The target is an archaeal PIN protein, with this sequence: MMKKMIEEKKSYFLDSYAIIEIIKGNKNYAIFLDYILASTKWNLFEVYYFLLKMYGENEAINQYNNFITNIIDIKDEHIFAAAEFRFVNTKNDISYIDALGYKIAEIEGFKFLTGDKEFKNMPNVEFVK

The starting design is a 90-residue minibinder: NKEARKIARDFKKYLKKAKKVLAKIDPNDKKVKKLAKRYRIFKQMYEGQADMIKKGIAPILYLAGMNAKFAKELLEKVRAYYALKKAEAQ

Here is the predicted structure of the unmutated complex.
Amino acid sequence: MMKKMIEEKKSYFLDSYAIIEIIKGNKNYAIFLDYILASTKWNLFEVYYFLLKMYGENEAINQYNNFITNIIDIKDEHIFAAAEFRFVNTKNDISYIDALGYKIAEIEGFKFLTGDKEFKNMPNVEFVK
Amino acid sequence: NKEARKIARDFKKYLKKAKKVLAKIDPNDKKVKKLAKRYRIFKQMYEGQADMIKKGIAPILYLAGMNAKFAKELLEKVRAYYALKKAEAQ
């Protein structure tokens, strides 16, 4: 009983693809709405851009506002770790924003939730299409 | 929006109580460090939510409600761990 009460709730860092799939109603992502979710404003930048193109400004703003409540701060340590990670992995076609999210997930104790195949076999990844 | 303000007040309340209890436990304790990290993350989310409300923007009630629920669960975990550490010291 006490051990169970102390256990950490499952938590996921949403990359931009994951946020978009949740918005689109992808059933494979429905379960994740019941867990601790985090992302960054740079992920929301990519989401806003996508929604602006696909659905127009009203939908893009509405969804941006929906996810801003789950945005966490970017610290210097996140930037350093992400840049070093991408530097070593330049041949893997990993974007700056994905490298940032991946290292934030590692540092802050989230699992990285993504549909990007580049991450499929990396540690600390929940790969969902 | 009245409901959004209530959720934010509850969220803040749970975080304030969790911080107070965390301060009573050895800060070098590995579990305390993990719980404190979670507290800091939820505090950031609360600050973003409060800023939206201040600007007259209503957050989506589902996500804001889940965040407040998780903050309540954090408070319960911190209290349980404090009780465990207090019992071990006796």
């Amino acid at each position: 009983m006490m051990k169970k009460m102390i256990e950490e709730k499952k938590s996921y860092f949403l990359d931009s693809y994951a946020i978009i799939e949740i918005i689109k109603g992808n059933k494979n992502y429905a379960i994740f709405l019941d867990y601790i979710l985090a992302s960054t404003k740079w992920n929301l930048f990519e989401v806003y851009y996508f929604l602006l193109k696909m659905y127009g400004e009203n939908e893009a703003i509405n969804q941006y506002n929906n996810f801003i409540t789950n945005i966490i701060d970017i610290k210097d340590e996140h930037i350093f770790a992400a840049a070093e990670f991408r530097f070593v992995n330049t041949k893997n076609d990993i974007s700056y924003i994905d490298a940032l999210g991946y290292k934030i997930a590692e540092i802050e104790g989230f699992k990285f939730l993504t549909g990007d195949k580049e991450f499929k076999n990396m540690p600390n990844v929940e790969f969902v299409k | 929006n009245k409901e959004a303000r209530k959720i934010a007040r509850d969220f803040k309340k749970y975080l304030k109580k969790a911080k107070k209890v965390l301060a009573k436990i050895d800060p070098n304790d590995k579990k305390v460090k993990k719980l404190a990290k979670r507290y800091r993350i939820f505090k950031q989310m609360y600050e973003g939510q409060a800023d939206m409300i201040k600007k007259g923007i209503a957050p989506i009630l589902y996500l804001a409600g889940m965040n407040a629920k998780f903050a309540k669960e954090l408070l319960e975990k911190v209290r349980a761990y404090y009780a465990l550490k207090k019992a071990e010291a006796q």

The site includes the target's strand residues Ser11, Ile36 and Ala38, its helix and loop from Asn65 to Asp73, and patches around Glu8, Asp34 and Glu108. The binder faces it with helix 2, helix 3 and the loop between them. All structures and effects on binding described here are computed, and none has been tested experimentally.

## Variant 1: G48N

The predicted consequence of G48N is stronger binding. Binder Gly48, in helix 2, has no steady contact, whereas asparagine hydrogen-bonds to the backbone of target Ile68 and Ile71. This anchoring probably outweighs the loss of a hydrogen bond from binder Asn67 to the backbone of target Thr69. The variant becomes the working design.

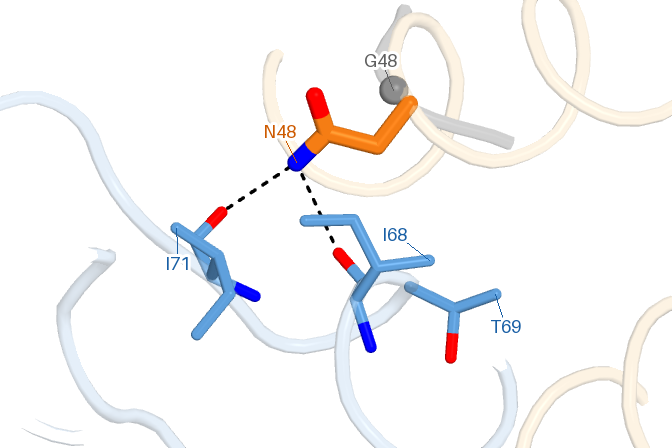
G48N beside target Ile68, Thr69 and Ile71, with the old residue gray, the new one orange and the target's residues blue. These views use one predicted model apiece and draw its polar contacts as dashes; some don't hold up in repeat predictions, and the text doesn't count them.

## Variant 2: F42Y

For F42Y, predicted affinity declines steeply from the working design. Either ring at this helix 2 position rests against target Ile36, while binder Asn48 gains contact with target Thr69 and binder Leu63 leaves target Phe67. These shifts hardly explain so large a drop, though burying a hydroxyl beside a nonpolar residue may be costly. Phe42 stays.

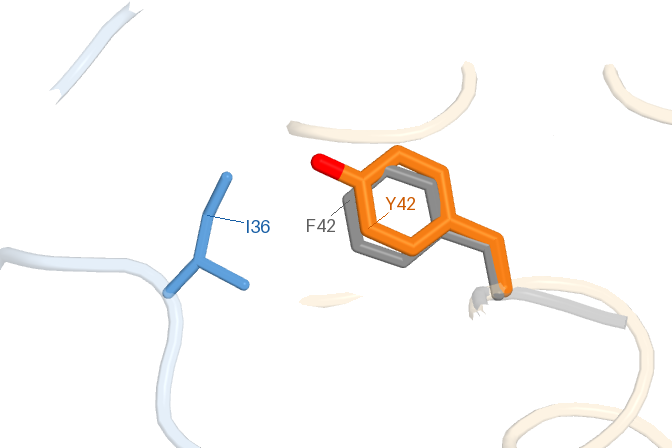
F42Y beside target Ile36.

## Variant 3: K37N

The complex bearing K37N is likely no tighter or looser, by prediction, than that of the working design. In helix 2, binder Lys37 hydrogen-bonds to the backbone of target Ile107 and touches target Glu108. Asparagine bonds to Glu108 instead, apparently an even trade, and is not adopted.

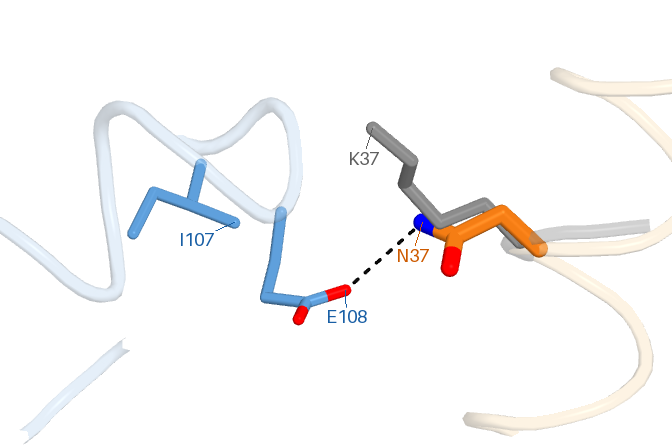
K37N with target Ile107 and Glu108.

## Variant 4: I60N

With I60N, affinity appears much higher in the prediction. Both side chains at this binder loop position lie against target Asn66, and elsewhere binder Lys34 slips away from target Glu8. An amide may suit the polar neighbor better than a hydrocarbon does, but the contacts leave the size of the gain unexplained. The change is carried forward.

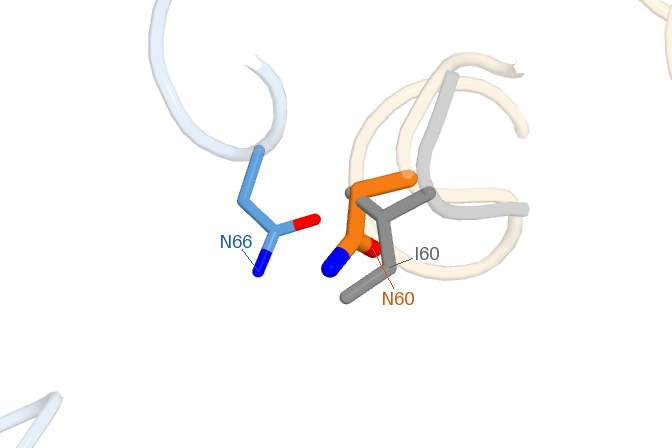
I60N beside target Asn66.

## Variant 5: F70H

The computed verdict on F70H is neutral for binding. Histidine preserves the packing of helix 3 against target Lys9, Tyr35 and Ile36, and adds a hydrogen bond to the Tyr35 backbone. Binder Glu73 gains a salt bridge to target Lys9, but binder Tyr62 loses its bond to the backbone of target Leu33. Gains and losses may cancel, and Phe70 remains.

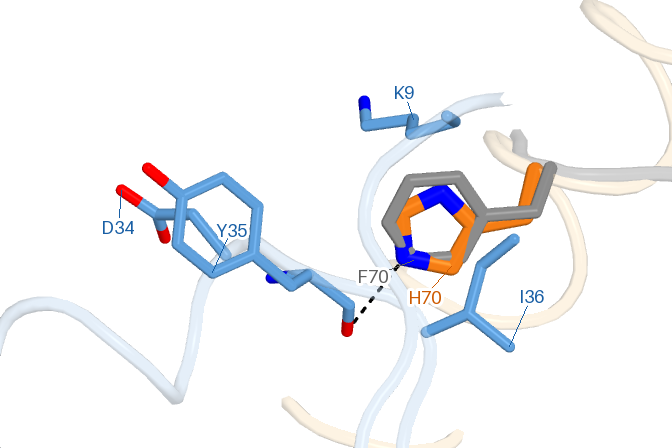
F70H among target Lys9, Asp34, Tyr35 and Ile36.

## Variant 6: R38Y

Once R38Y is introduced, binding is expected to decrease. Binder Arg38, in helix 2, hydrogen-bonds to target Ser11 and the backbone of target Gly109. Tyrosine leans on target Ile36 instead, and binder Ile41 loses touch with target Ile72. Ring packing seems a poor substitute for those polar links, so Arg38 is retained.

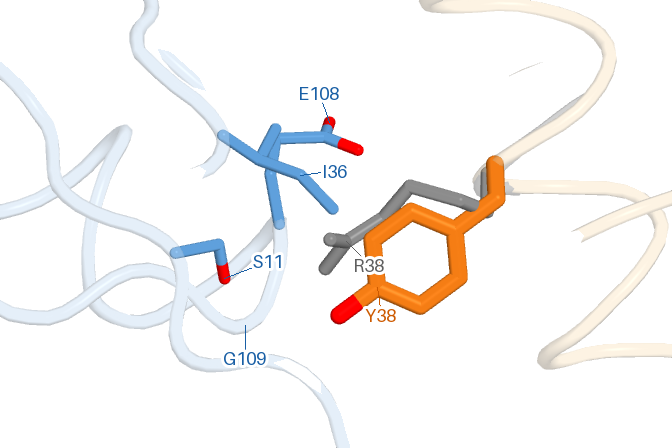
R38Y with target Ser11, Ile36, Glu108 and Gly109.

## Variant 7: K34E

The modeled consequence of K34E is preserved binding. Binder Lys34, in helix 2, only grazes target Glu8, and glutamate finds no lasting partner. So marginal a contact may explain why reversing the charge matters little. The working design keeps lysine.

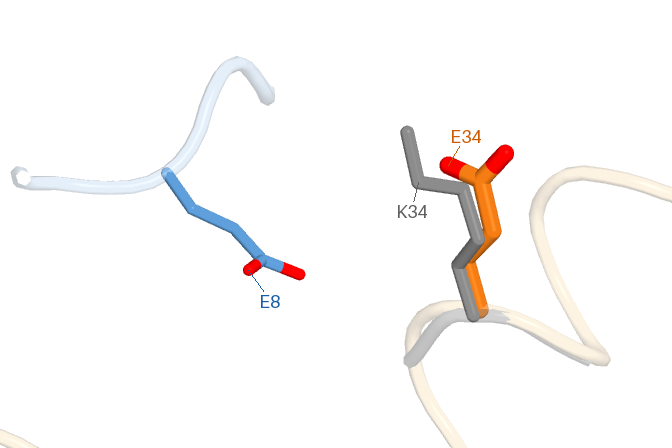
K34E near target Glu8.

## Variant 8: M45K

For M45K, computed affinity falls far below that of the working design. Binder Met45, in helix 2, nestles against target Ala38, Thr69 and Asn70. With lysine the complex cannot be modeled reliably, so its contacts are unknown. A plausible cause is the cost of burying a charge where a nonpolar chain sat. The change is discarded.

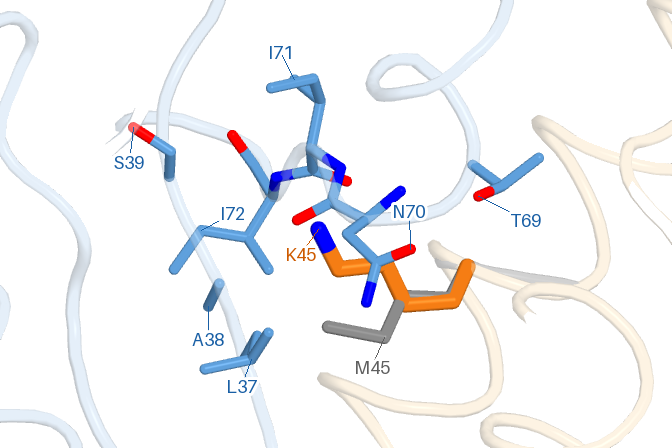
M45K, overlaid on the working design's pose, with target Leu37 to Ser39 and Thr69 to Ile72.

## Variant 9: I57L

The complex bearing I57L is predicted to be about as tight as before. In the binder's loop, Ile57 sits against target Asn65, which leucine only brushes, while binder Gln49 picks up contact with target Thr69. Side-chain branching seems unimportant here, and Ile57 stays.

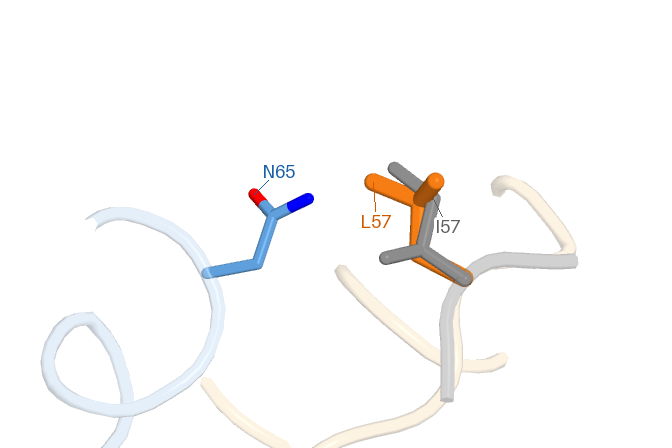
I57L beside target Asn65.

## Variant 10: A80V

A80V seemingly leaves the computed affinity the same. Binder Ala80, in helix 3, scarcely reaches target Met2, and valine makes a similarly faint contact with target Ile6. The position appears peripheral, and the change is set aside.

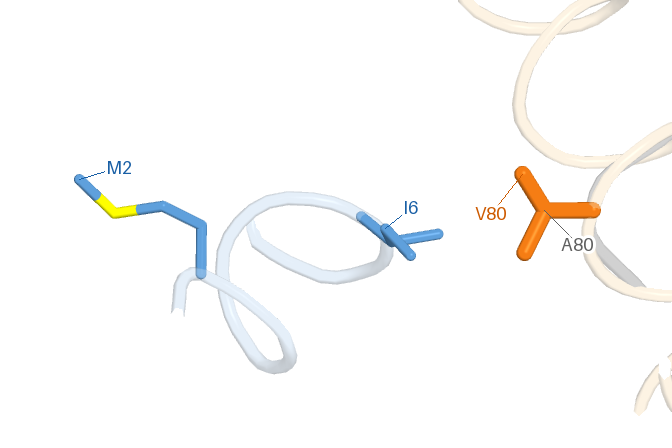
A80V near target Met2 and Ile6.

## Variant 11: L84I

The verdict on L84I is a neutral effect on predicted binding. Binder Leu84, in helix 3, has no consistent partner. Isoleucine meets target Met2, but a contact so near the target's chain end apparently adds little. Leu84 remains.

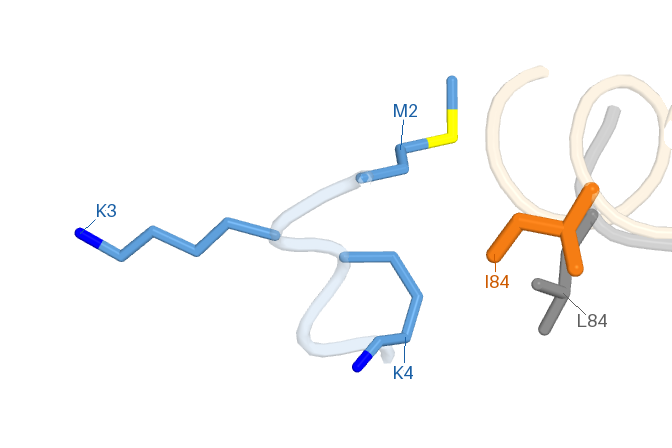
L84I with target Met2, Lys3 and Lys4.

## Variant 12: Q49L

With Q49L in place, binding is expected to increase. Binder Gln49, in helix 2, has no steady contact in the working design, whereas leucine settles against target Thr69, perhaps favoring its methyl group. Binder Gln44 and Asn48 also gain contact with target Ile72 and Thr69, respectively, and binder Asn60 now hydrogen-bonds to the backbone of target Asn66. Leu49 joins the working design.

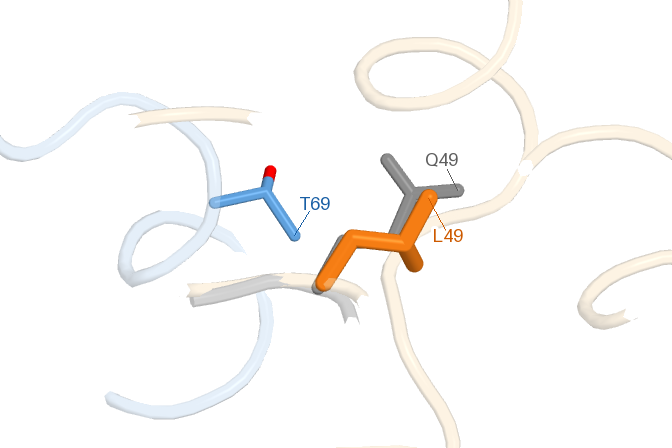
Q49L beside target Thr69.

## Variant 13: M45F

The expected consequence of M45F is unchanged binding. Phenylalanine keeps methionine's contacts with target Ala38 and Asn70, and exchanges target Thr69 for Ile71 and Ile72. Taken with the lysine result, this suggests that nonpolar character matters more here than exact shape. Binder Met45 is retained.

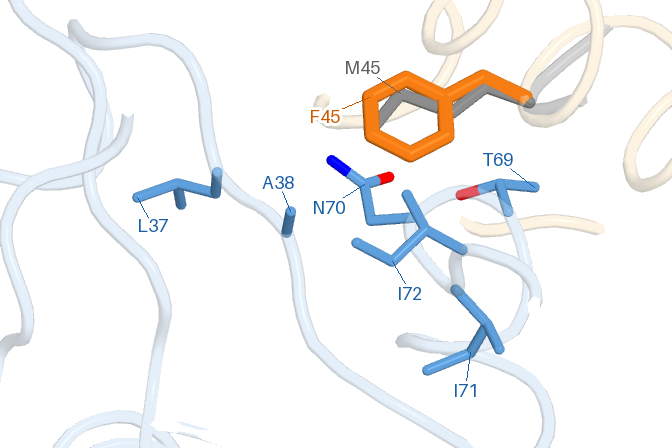
M45F among target Leu37, Ala38 and Thr69 to Ile72.

## Variant 14: L84I

For L84I, now made alongside binder Leu49, predicted affinity does not depart from the working design. This time neither side chain holds a contact with the target, which suggests that the earlier touch on target Met2 is incidental. Leucine again stays.

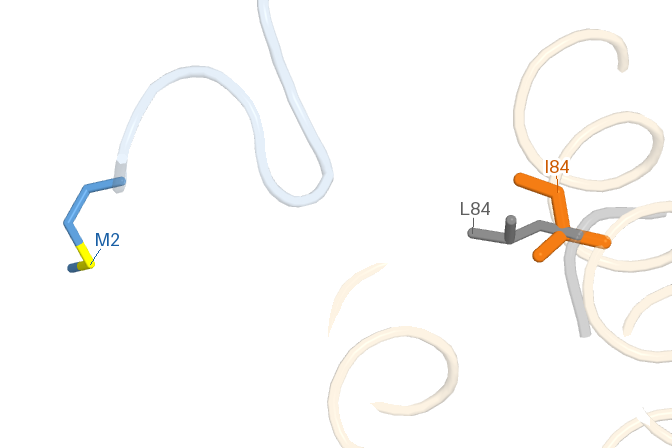
L84I near target Met2.

## Variant 15: Y62F

The modeled complex bearing Y62F is likely just as tight. Removing the hydroxyl of binder Tyr62, in helix 3, removes hydrogen bonds to target Asp34 and the backbone of target Leu33, but the ring still lies on Leu33. Those bonds may offer little advantage over bonds to water. The change is not adopted.

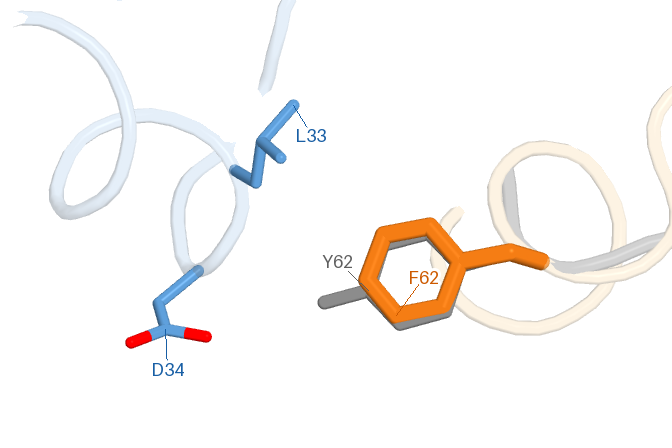
Y62F with target Leu33 and Asp34.

## Variant 16: K31L

The K31L variant seems to match the working design in predicted affinity. Binder Lys31, in helix 2, makes no persistent contact. Leucine reaches target Ile6, and binder Leu84 meets target Met2, yet packing near the target's amino terminus again appears to count for little. Lys31 remains.

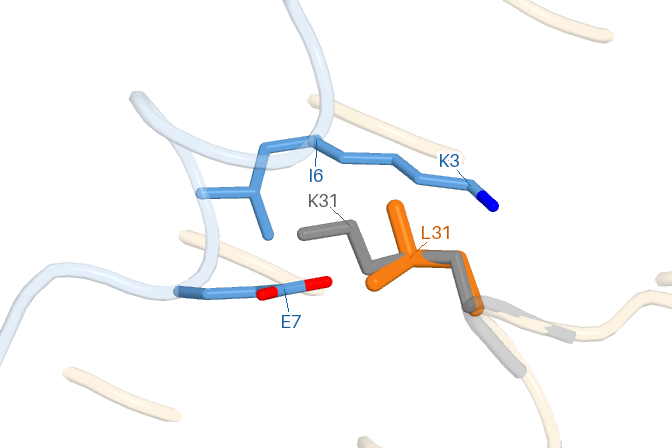
K31L with target Lys3, Ile6 and Glu7.

## Variant 17: A58H

A58H is judged neutral for computed binding. At this binder loop position, alanine and histidine alike only skim target Asn65, so the larger side chain apparently finds nothing to engage. Ala58 stays.

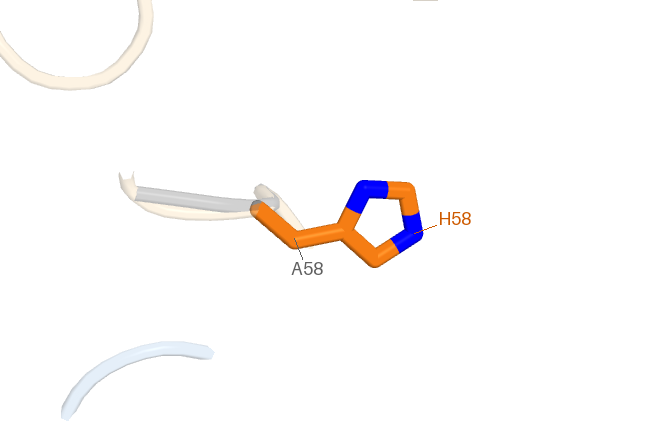
A58H, with no target residue close enough to be drawn.

## Variant 18: N48H

Once N48H is made, binding is expected to stay level. Histidine keeps the hydrogen bond to the backbone of target Ile71 and packs against that residue, but gives up target Ile68 and Thr69. Binder Asn67 regains its bond to the Thr69 backbone, while binder Asn60 loses its bond to target Asn66. The shared link to Ile71 may be what both side chains offer over glycine. Binder Asn48 is kept.

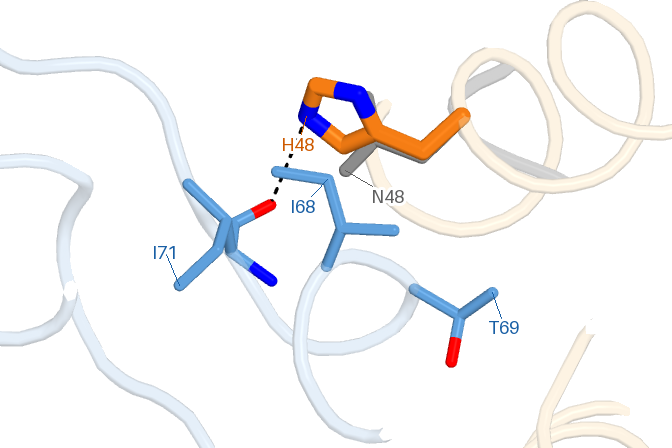
N48H beside target Ile68, Thr69 and Ile71.

## Variant 19: E76V

E76V is predicted to preserve binding. Binder Glu76, in helix 3, makes only glancing contact with target Met5, and valine has no stable partner. Binder Gln44 parts from target Ile72 at no evident cost. The working design is unchanged.

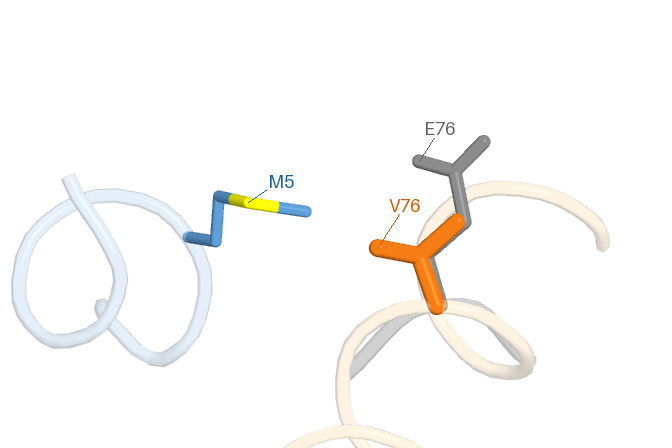
E76V near target Met5.

## The resulting design

The best design overall carries G48N, Q49L and I60N, and is predicted to bind far better than the start. Its sequence is: NKEARKIARDFKKYLKKAKKVLAKIDPNDKKVKKLAKRYRIFKQMYENLADMIKKGIAPNLYLAGMNAKFAKELLEKVRAYYALKKAEAQ

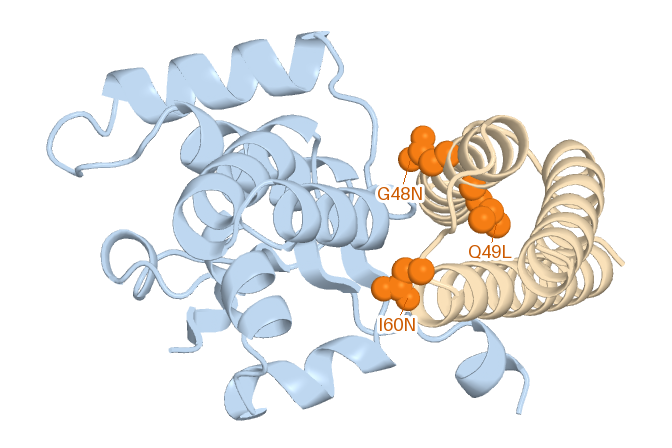
The whole complex, with the target pale blue, the binder pale orange and the side chains from G48N, Q49L and I60N as orange spheres.

The predictions favor a binder that closely engages the target's stretch from Asn65 to Ile72. This calls for a sizable nonpolar residue at binder position 45 (methionine or phenylalanine), a side chain at 48 that can hydrogen-bond to the target backbone (asparagine or histidine), leucine at 49 against target Thr69, and asparagine rather than isoleucine at 60 beside target Asn66. Toward the target's strands, they favor binder Phe42 against target Ile36, and binder Arg38 bonded to target Ser11 and Gly109. On helix 3, either ring tried at 62 or at 70 serves equally well.

The changes to avoid in the binder are lysine at 45 and tyrosine at 42 or 38. Those tried at the margins, at positions 31, 34, 58, 76, 80 and 84, leave predicted binding about the same even when they add a contact.